The target is Protein family PM-1, from Prochlorococcus.

Target sequence: MAGPKRDEAKSILSYVRQELRYMDEDLRNDGLLPELSSLRSVYEQLSTLLELSDGRRKKKEKPEFPEDKKLSIK

Starting minibinder sequence: SEFDRIMRKIVRGVATPEEVRELLRIKRNSSPEELHEHKVHFGRHQVQKYSPEEAEAIAARIAKKYGPEVGELYSESYRAALAARAQ

This is the structural model for those sequences.
């Protein structure tokens, strides 16, 4: 299995999770809406994650492991 | 953390003088290792959002508005996160 892809996916999820926490904190504690740079970075990271997942779905003709089944084409 | 929250407001230009003082208190009261962890944790998000050139401009803007020590803290955080990512 692609260890580099799995590591990248974990890194993306960690980043996105923390950014969403920051946005929530800024809004609740200081009344600040998310900045464009923050929203853009999350969008770009999620787009990368989608590409990683889509690539894994393209190889599913020979999967030995049950994987998620919700990979959608945009 | 309070370090991250205040630094995010500093980048946006909306930190209060009291928040800047608290940030500098955190810096002075943190061990070198604790401060490094703050820098890397905050800086990871800056590295993801901004190129080195953009970060340099942000640091200069921060130094102008909040003083050279605060601008340097931003730069150090960005560099610490870049170094940590290279590992």
């Amino acid at each position: 299995m692609a260890g580099p892809k799995r590591d990248e996916a974990k890194s993306i999820l960690s980043y996105v999770r923390q950014e969403l926490r920051y946005m929530d904190e800024d809004l609740r504690n200081d009344g600040l809406l998310p900045e464009l740079s923050s929203l853009r970075s999350v969008y770009e990271q999620l787009s990368t994650l989608l590409e990683l997942s889509d690539g894994r779905r393209k190889k599913k003709e020979k999967p030995e492991f049950p994987e998620d089944k919700k990979l959608s084409i945009k | 953390s309070e370090f991250d929250r205040i630094m995010r407001k500093i980048v946006r230009g909306v930190a209060t003088p009291e928040e800047v003082r608290e940030l500098l208190r955190i810096k002075r009261n943190s061990s070198p290792e604790e401060l490094h962890e703050h820098k890397v944790h905050f800086g990871r998000h800056q590295v993801q959002k901004y190129s080195p050139e953009e970060a340099e401009a942000i640091a200069a803007r921060i130094a102008k508005k909040y003083g050279p020590e605060v601008g340097e803290l931003y730069s150090e955080s960005y560099r610490a996160a870049l170094a940590a990512r290279a590992q």

All structures and binding effects described here are predicted by computation; none has been measured in a laboratory.

What does R8I do? In the binder's first helix, R8 lies against target Y22 and forms salt bridges with target E25 and D26. The substitution is predicted to be strongly deleterious, and the starting design remains the incumbent, the best design so far. The candidate has no reliable binding pose, probably because short, uncharged isoleucine cannot pair with either acid.

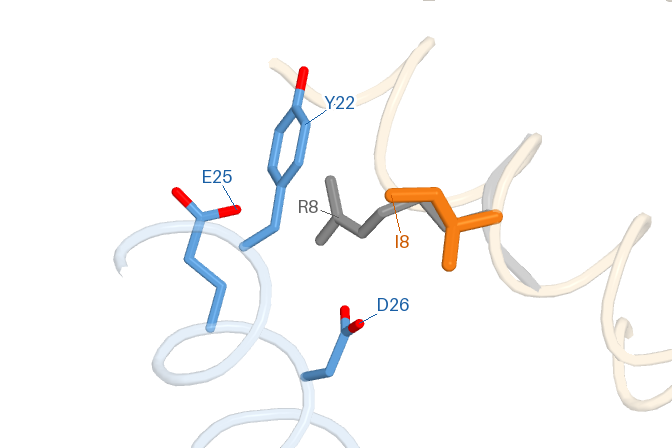
R8I on the earlier pose beside target Y22, E25 and D26, with the old side chain gray, the new one orange and target residues blue. These views use one predicted model apiece and draw its polar contacts as dashes; the description keeps to bonds found in a majority of the models.

How does D4P fare? Binder D4, near the start of the first helix, touches target Y22 and hydrogen-bonds to it. The calculation favors this candidate, which becomes the incumbent. P4 still touches Y22 without the hydrogen bond, and binder Q48 loses contact with target Q45. These contacts do not explain the gain. Proline is often comfortable in a helix's first turn, and shedding a negative charge near an acidic surface may also help.

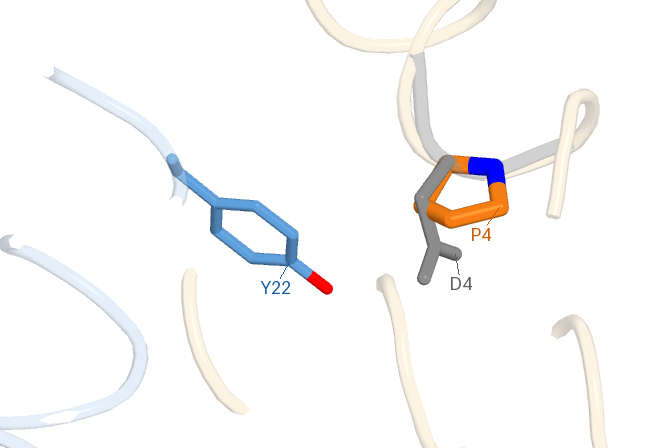
D4P beside target Y22, with the old binder laid onto the new pose.

What happens with P4A/Y50R? Binder P4 rests on target Y22, while Y50, in the loop after the third helix, hydrogen-bonds to target S37 and touches both it and I73. The pair is predicted to be deleterious and is dropped. A4 keeps the Y22 contact, and R50 trades the tyrosine's contacts for a salt bridge with target E35. That bridge apparently does not offset the losses, though neither substitution can be blamed individually.

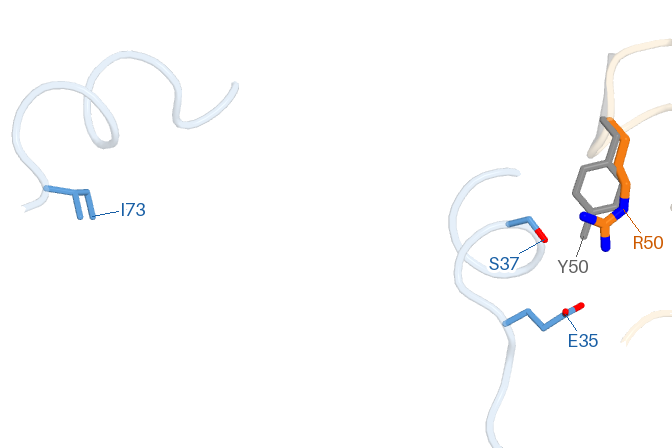
Y50R with target E35, S37 and I73.

Can lysine stand in for arginine in R12K? From the first helix, binder R12 reaches a target loop, touching L32, pairing with E35 and hydrogen-bonding to the backbone of L33. The calculation strongly disfavors the exchange. K12 still touches E35, but its salt bridge goes to target D26, and the L32 and L33 contacts disappear. Charge alone seems insufficient here: arginine's broad, flat guanidinium group can donate hydrogen bonds in several directions at once.

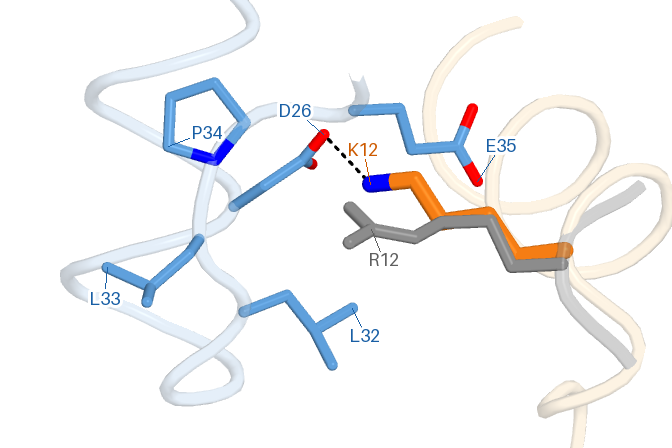
R12K with target D26, L32, L33, P34 and E35.

What comes of R12L/Y50N? This replaces both the binder arginine that holds target L32, L33 and E35 and the tyrosine that meets target S37 and I73. The predicted effect is strongly deleterious. The binder adopts another pose, with L12 against target Y15 and Q18 and N50 lacking any stable partner. Losing the hold on the loop could explain the move, but the two substitutions are not separated.

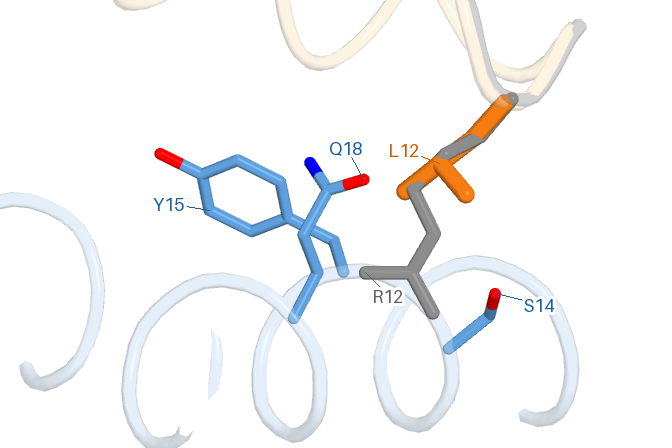
R12L near target S14, Y15 and Q18, with the old binder laid onto the new pose.

How does a small polar side chain do in R8S? Binder R8 spans target Y22, E25 and D26. The candidate is strongly disfavored by the calculation, which cannot place it on the target with confidence. Serine can form hydrogen bonds, but presumably lacks the reach and charge to serve the two acids.

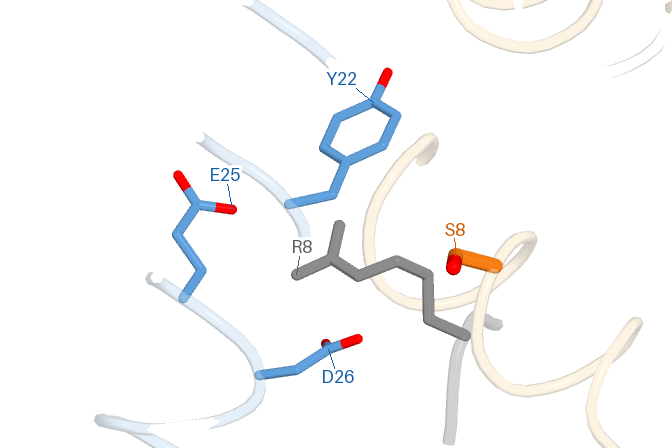
R8S with target Y22, E25 and D26.

What is the effect of R5Q? Binder R5, also in the first helix, makes a salt bridge with target D30. Glutamine is predicted to be highly deleterious, and no dependable pose emerges. Although R5 has just this one partner, its positive charge may matter a good deal, since the binder's own E19 puts a negative charge close to the same aspartate.

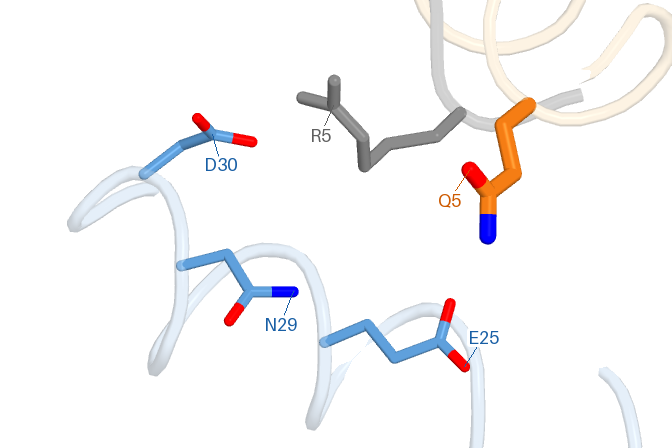
R5Q with target E25, N29 and D30.

What about K49Q, in the binder's third helix? K49 forms a salt bridge with target E19, lies against target S37 and S38, and hydrogen-bonds to S38. The calculation weighs heavily against this candidate and leaves its pose uncertain. Glutamine retains some length and polarity, so the missing charge opposite target E19 is a likely cause.

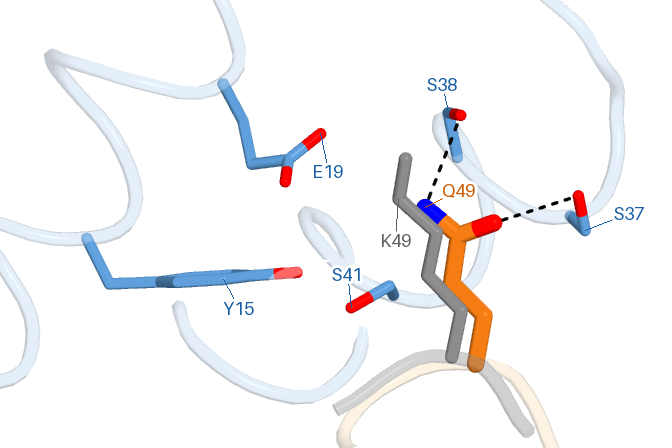
K49Q with target Y15, E19, S37, S38 and S41.

How does R8Q compare with the incumbent? Binder R8 brings a long side chain to target Y22 and a positive charge to E25 and D26. This substitution is predicted to be strongly deleterious, with no trustworthy pose. Glutamine reaches farther than serine, yet a neutral amide appears to be a poor substitute for two salt bridges.

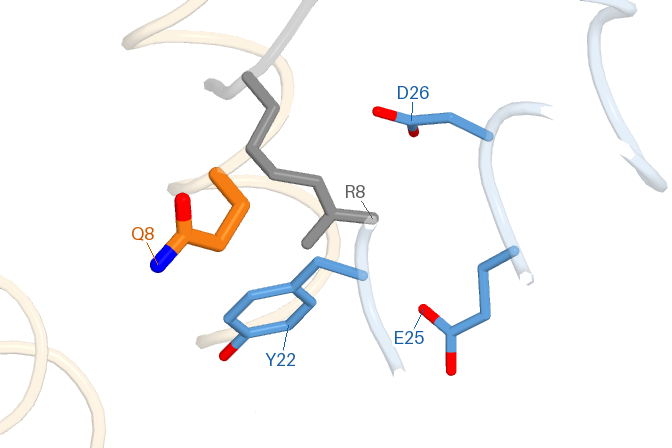
R8Q with target Y22, E25 and D26.

Where does R12N lead? Binder R12 engages the L33 backbone and the L32 and E35 side chains of the target. The candidate is heavily disfavored by the calculation. In a changed pose, N12 hydrogen-bonds to target S14 and touches S14 and Y15. Asparagine is probably too short to hold the loop as arginine does, and its new contacts belong to a different docking arrangement.

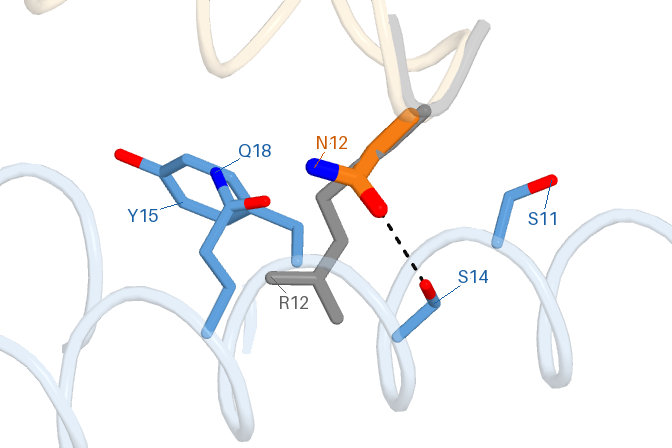
R12N near target S11, S14, Y15 and Q18, with the old binder laid onto the new pose.

What does reversing a charge with K49E do? Binder K49 pairs with target E19 and sits against S37 and S38. The reversal is predicted to be severely deleterious. The binder docks differently, with E49 forming a salt bridge to target R21 and a hydrogen bond to Y22. In the original pose, glutamate would face target E19, so repulsion plausibly adds to the cost of losing the lysine.

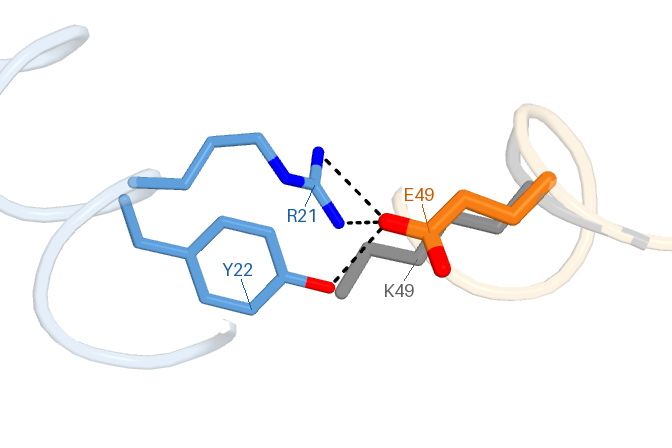
K49E with target R21 and Y22, the old binder laid onto the new pose.

How does R8E/H45N turn out? Binder R8 contacts target Y22, E25 and D26, while H45, in the third helix, nestles among target Y15, Q18, E19 and Y22 and hydrogen-bonds to E19. The calculation strongly disfavors the pair and finds no convincing pose. E8 would confront two acids, and N45 would offer less surface than the histidine ring. Since other substitutions at position 8 are very costly alone, this says little about position 45.

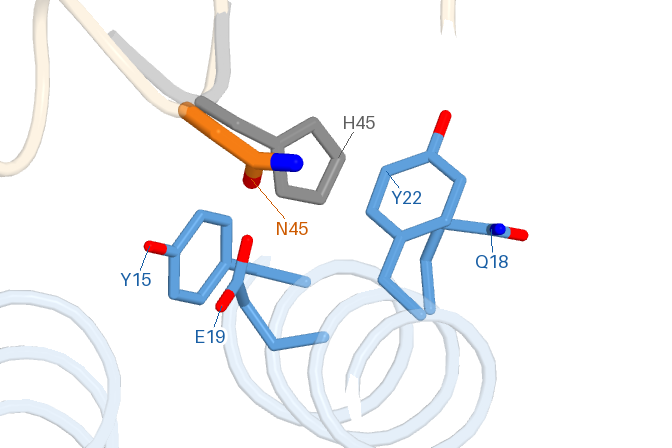
H45N on the earlier pose, with target Y15, Q18, E19 and Y22.

What follows from introducing two rings with R12H/Q48Y? Binder R12 holds the target loop at L32, L33 and E35, and Q48, in the third helix, touches target Y15. The combination is predicted to be deleterious, though less so than the earlier candidates altered at position 12. The pose shifts: H12 hydrogen-bonds to target S14 and touches S14 and Y15, while Y48 has no lasting partner. The resemblance to R12N suggests that losing arginine drives the shift, but the contacts do not explain the milder penalty.

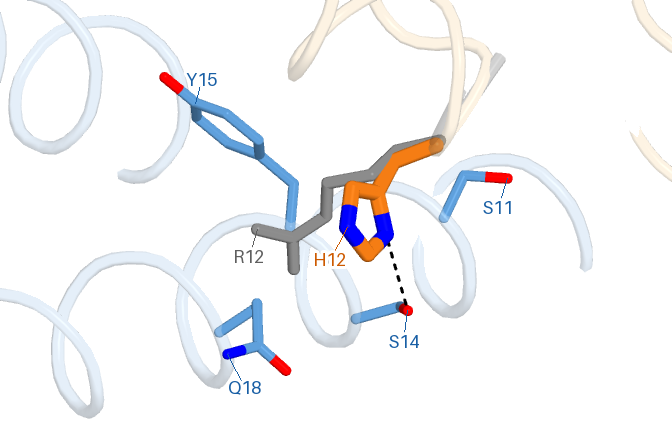
R12H near target S11, S14, Y15 and Q18, with the old binder laid onto the new pose.

What does leucine offer in R8L? Binder R8 combines contact with the ring of target Y22 and salt bridges to E25 and D26. The candidate is strongly disfavored by the calculation, and its placement is unreliable. Leucine suits helices better than isoleucine and could in principle lie against a tyrosine, which points to the lost salt bridges as the shared problem.

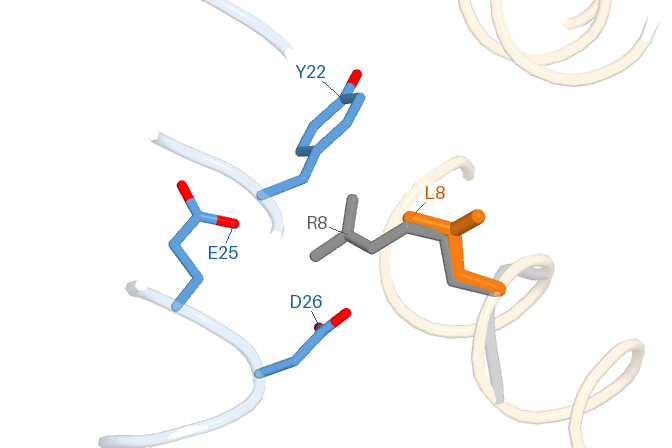
R8L on the earlier pose, with target Y22, E25 and D26.

And what of R12I? Binder R12 makes polar contacts with target E35 and the L33 backbone while resting against L32. A strongly deleterious effect is predicted, with no well-defined pose. Isoleucine might suit a leucine neighbor, but its side chain supplies neither a charge nor a hydrogen bond, and the loop seems to call for both.

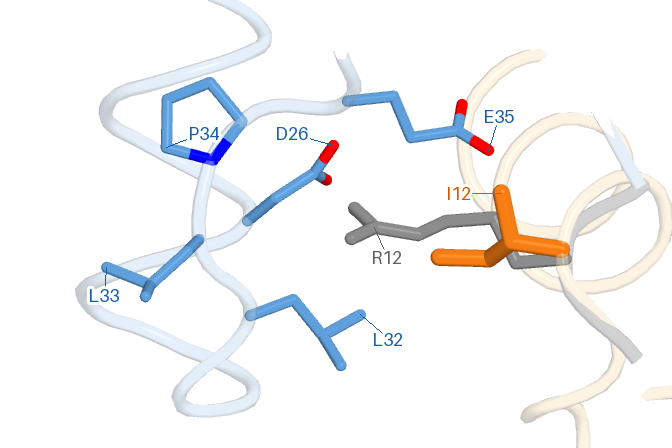
R12I on the earlier pose, with target D26, L32, L33, P34 and E35.

What does V11K change? Binder V11, in the first helix, has no consistent contact with the target. The substitution is predicted to be beneficial, and this candidate, which retains D4P, becomes the incumbent. K11 forms a salt bridge with target E35. Binder R12 gives up its own bridge to E35 and its contact with target L32, which binder V14 now touches. The gain probably comes from putting an unused position to work on the acidic loop while R12 keeps its backbone hydrogen bond.

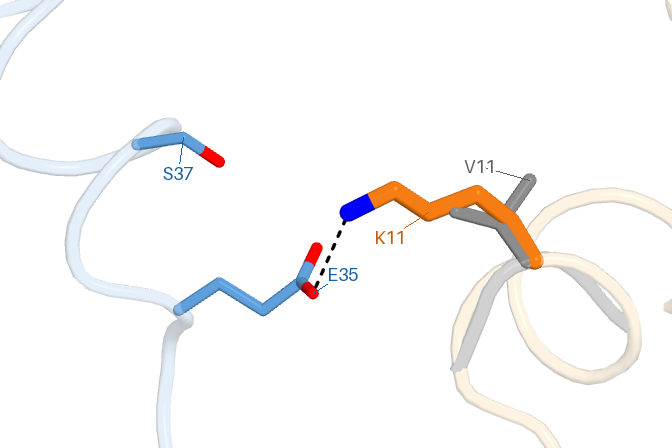
V11K with target E35 and S37.

How does Q48M/Y50H perform? Binder Q48 lies against target Y15, and Y50 touches and hydrogen-bonds to target S37. The calculation favors the pair, and both are carried into the new incumbent. M48 contacts target Q45 as well as Y15, whereas H50 only grazes S37. Binder K11 now hydrogen-bonds to S37 and settles against target E35. Methionine's flexible, nonpolar chain may fit the tyrosine better, and the smaller histidine may leave room for K11, but neither substitution can be credited alone.

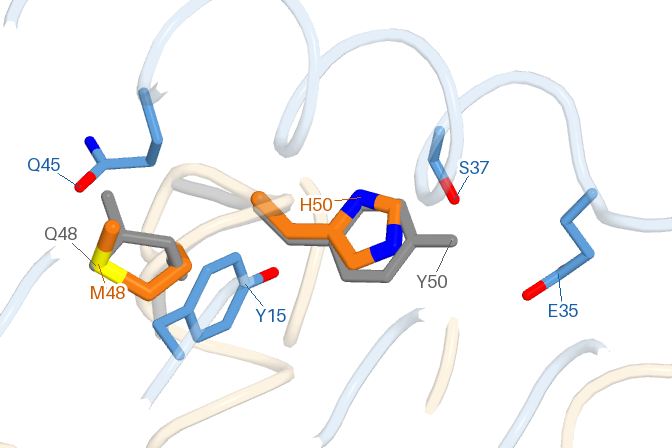
Q48M/Y50H with target Y15, E35, S37 and Q45.

What difference does P52R make? Binder P52 sits in the fourth helix and has no regular partner on the target. The substitution is predicted to be neutral, so the incumbent stands. R52 finds no stable contact either, suggesting that extra positive charge does little unless it is placed within reach of an acid.

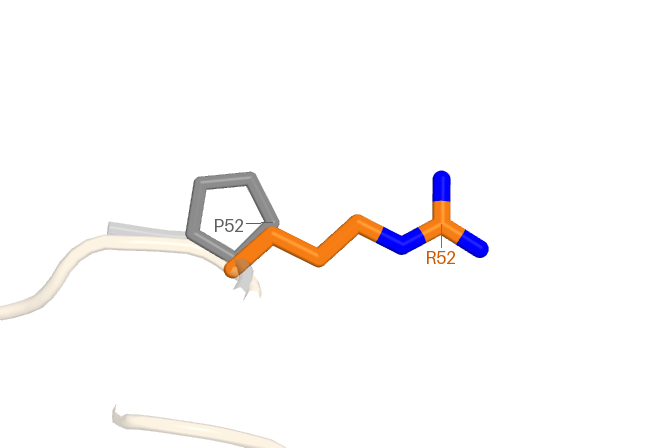
P52R, with no target residue close enough to be drawn.

What results from M48Y/K49H? Binder M48 rests on target Y15 and Q45, while K49 pairs with target E19, hydrogen-bonds to S38 and touches S37 and S38. The calculation strongly disfavors the candidate, and the incumbent is kept. Y48 preserves the methionine's contacts. H49 still touches both serines and hydrogen-bonds to target Y15 and E19, but the salt bridge and the bond to S38 are gone. Added contacts from binder R8 and R12 to target D26, and from R12 to L32, do not compensate. Histidine is usually uncharged, so the loss fits the other results at position 49, although Y48 may contribute.

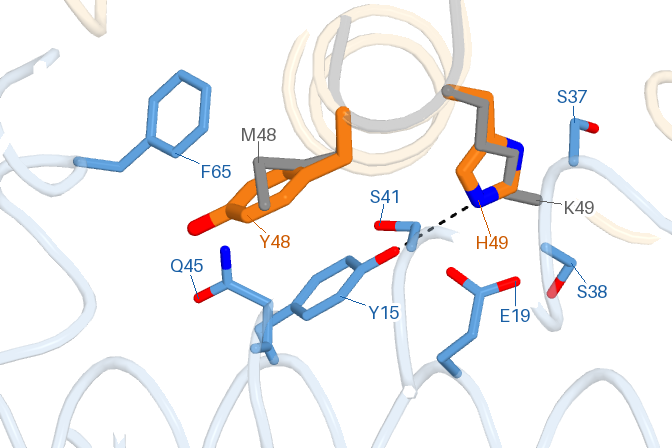
M48Y/K49H with target Y15, E19, S37, S38, S41, Q45 and F65, the old binder laid onto the new pose.

The best design overall carries D4P/V11K/Q48M/Y50H. The calculation favors it strongly over the starting design and models its interface with confidence.

Final sequence: SEFPRIMRKIKRGVATPEEVRELLRIKRNSSPEELHEHKVHFGRHQVMKHSPEEAEAIAARIAKKYGPEVGELYSESYRAALAARAQ

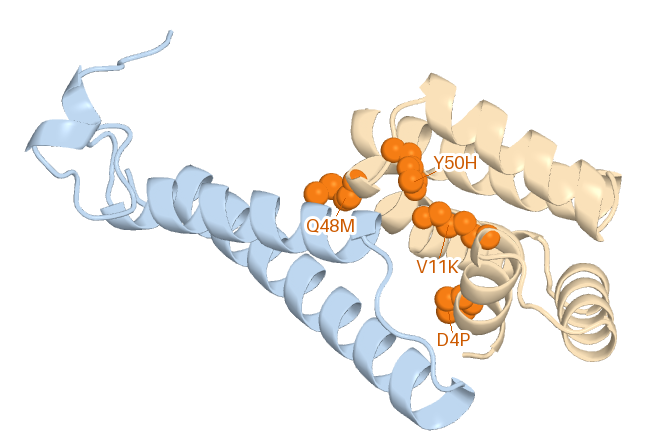
The final complex, with the target pale blue, the binder pale orange and the side chains that differ from the start shown as orange spheres.

For this target, the predictions favor long, positively charged side chains placed opposite particular acids. On the binder's first helix, that means R5 facing target D30, R8 spanning target Y22, E25 and D26, and K11 reaching target E35 and S37. Position 12 favors arginine, which bonds to the target's L33 backbone; even lysine is a poor replacement. On the third helix, K49 supplies the charge for target E19 and a hydrogen bond to S38.

Around these anchors, the predictions favor proline over aspartate at binder position 4, and methionine at 48, against target Y15 and Q45, in combination with histidine at 50. Binder K9 pairs with target D30, H41 hydrogen-bonds to target Y22, and H45 fits among target Y15, Q18, E19 and Y22, though none of the three is tested alone.

The changes to avoid, according to the calculation, are those that shorten, neutralize or reverse the charged side chains at binder positions 5, 8, 12 and 49. Such candidates often lose a defined pose or dock another way, and a new salt bridge or hydrogen bond does not by itself signal better predicted binding.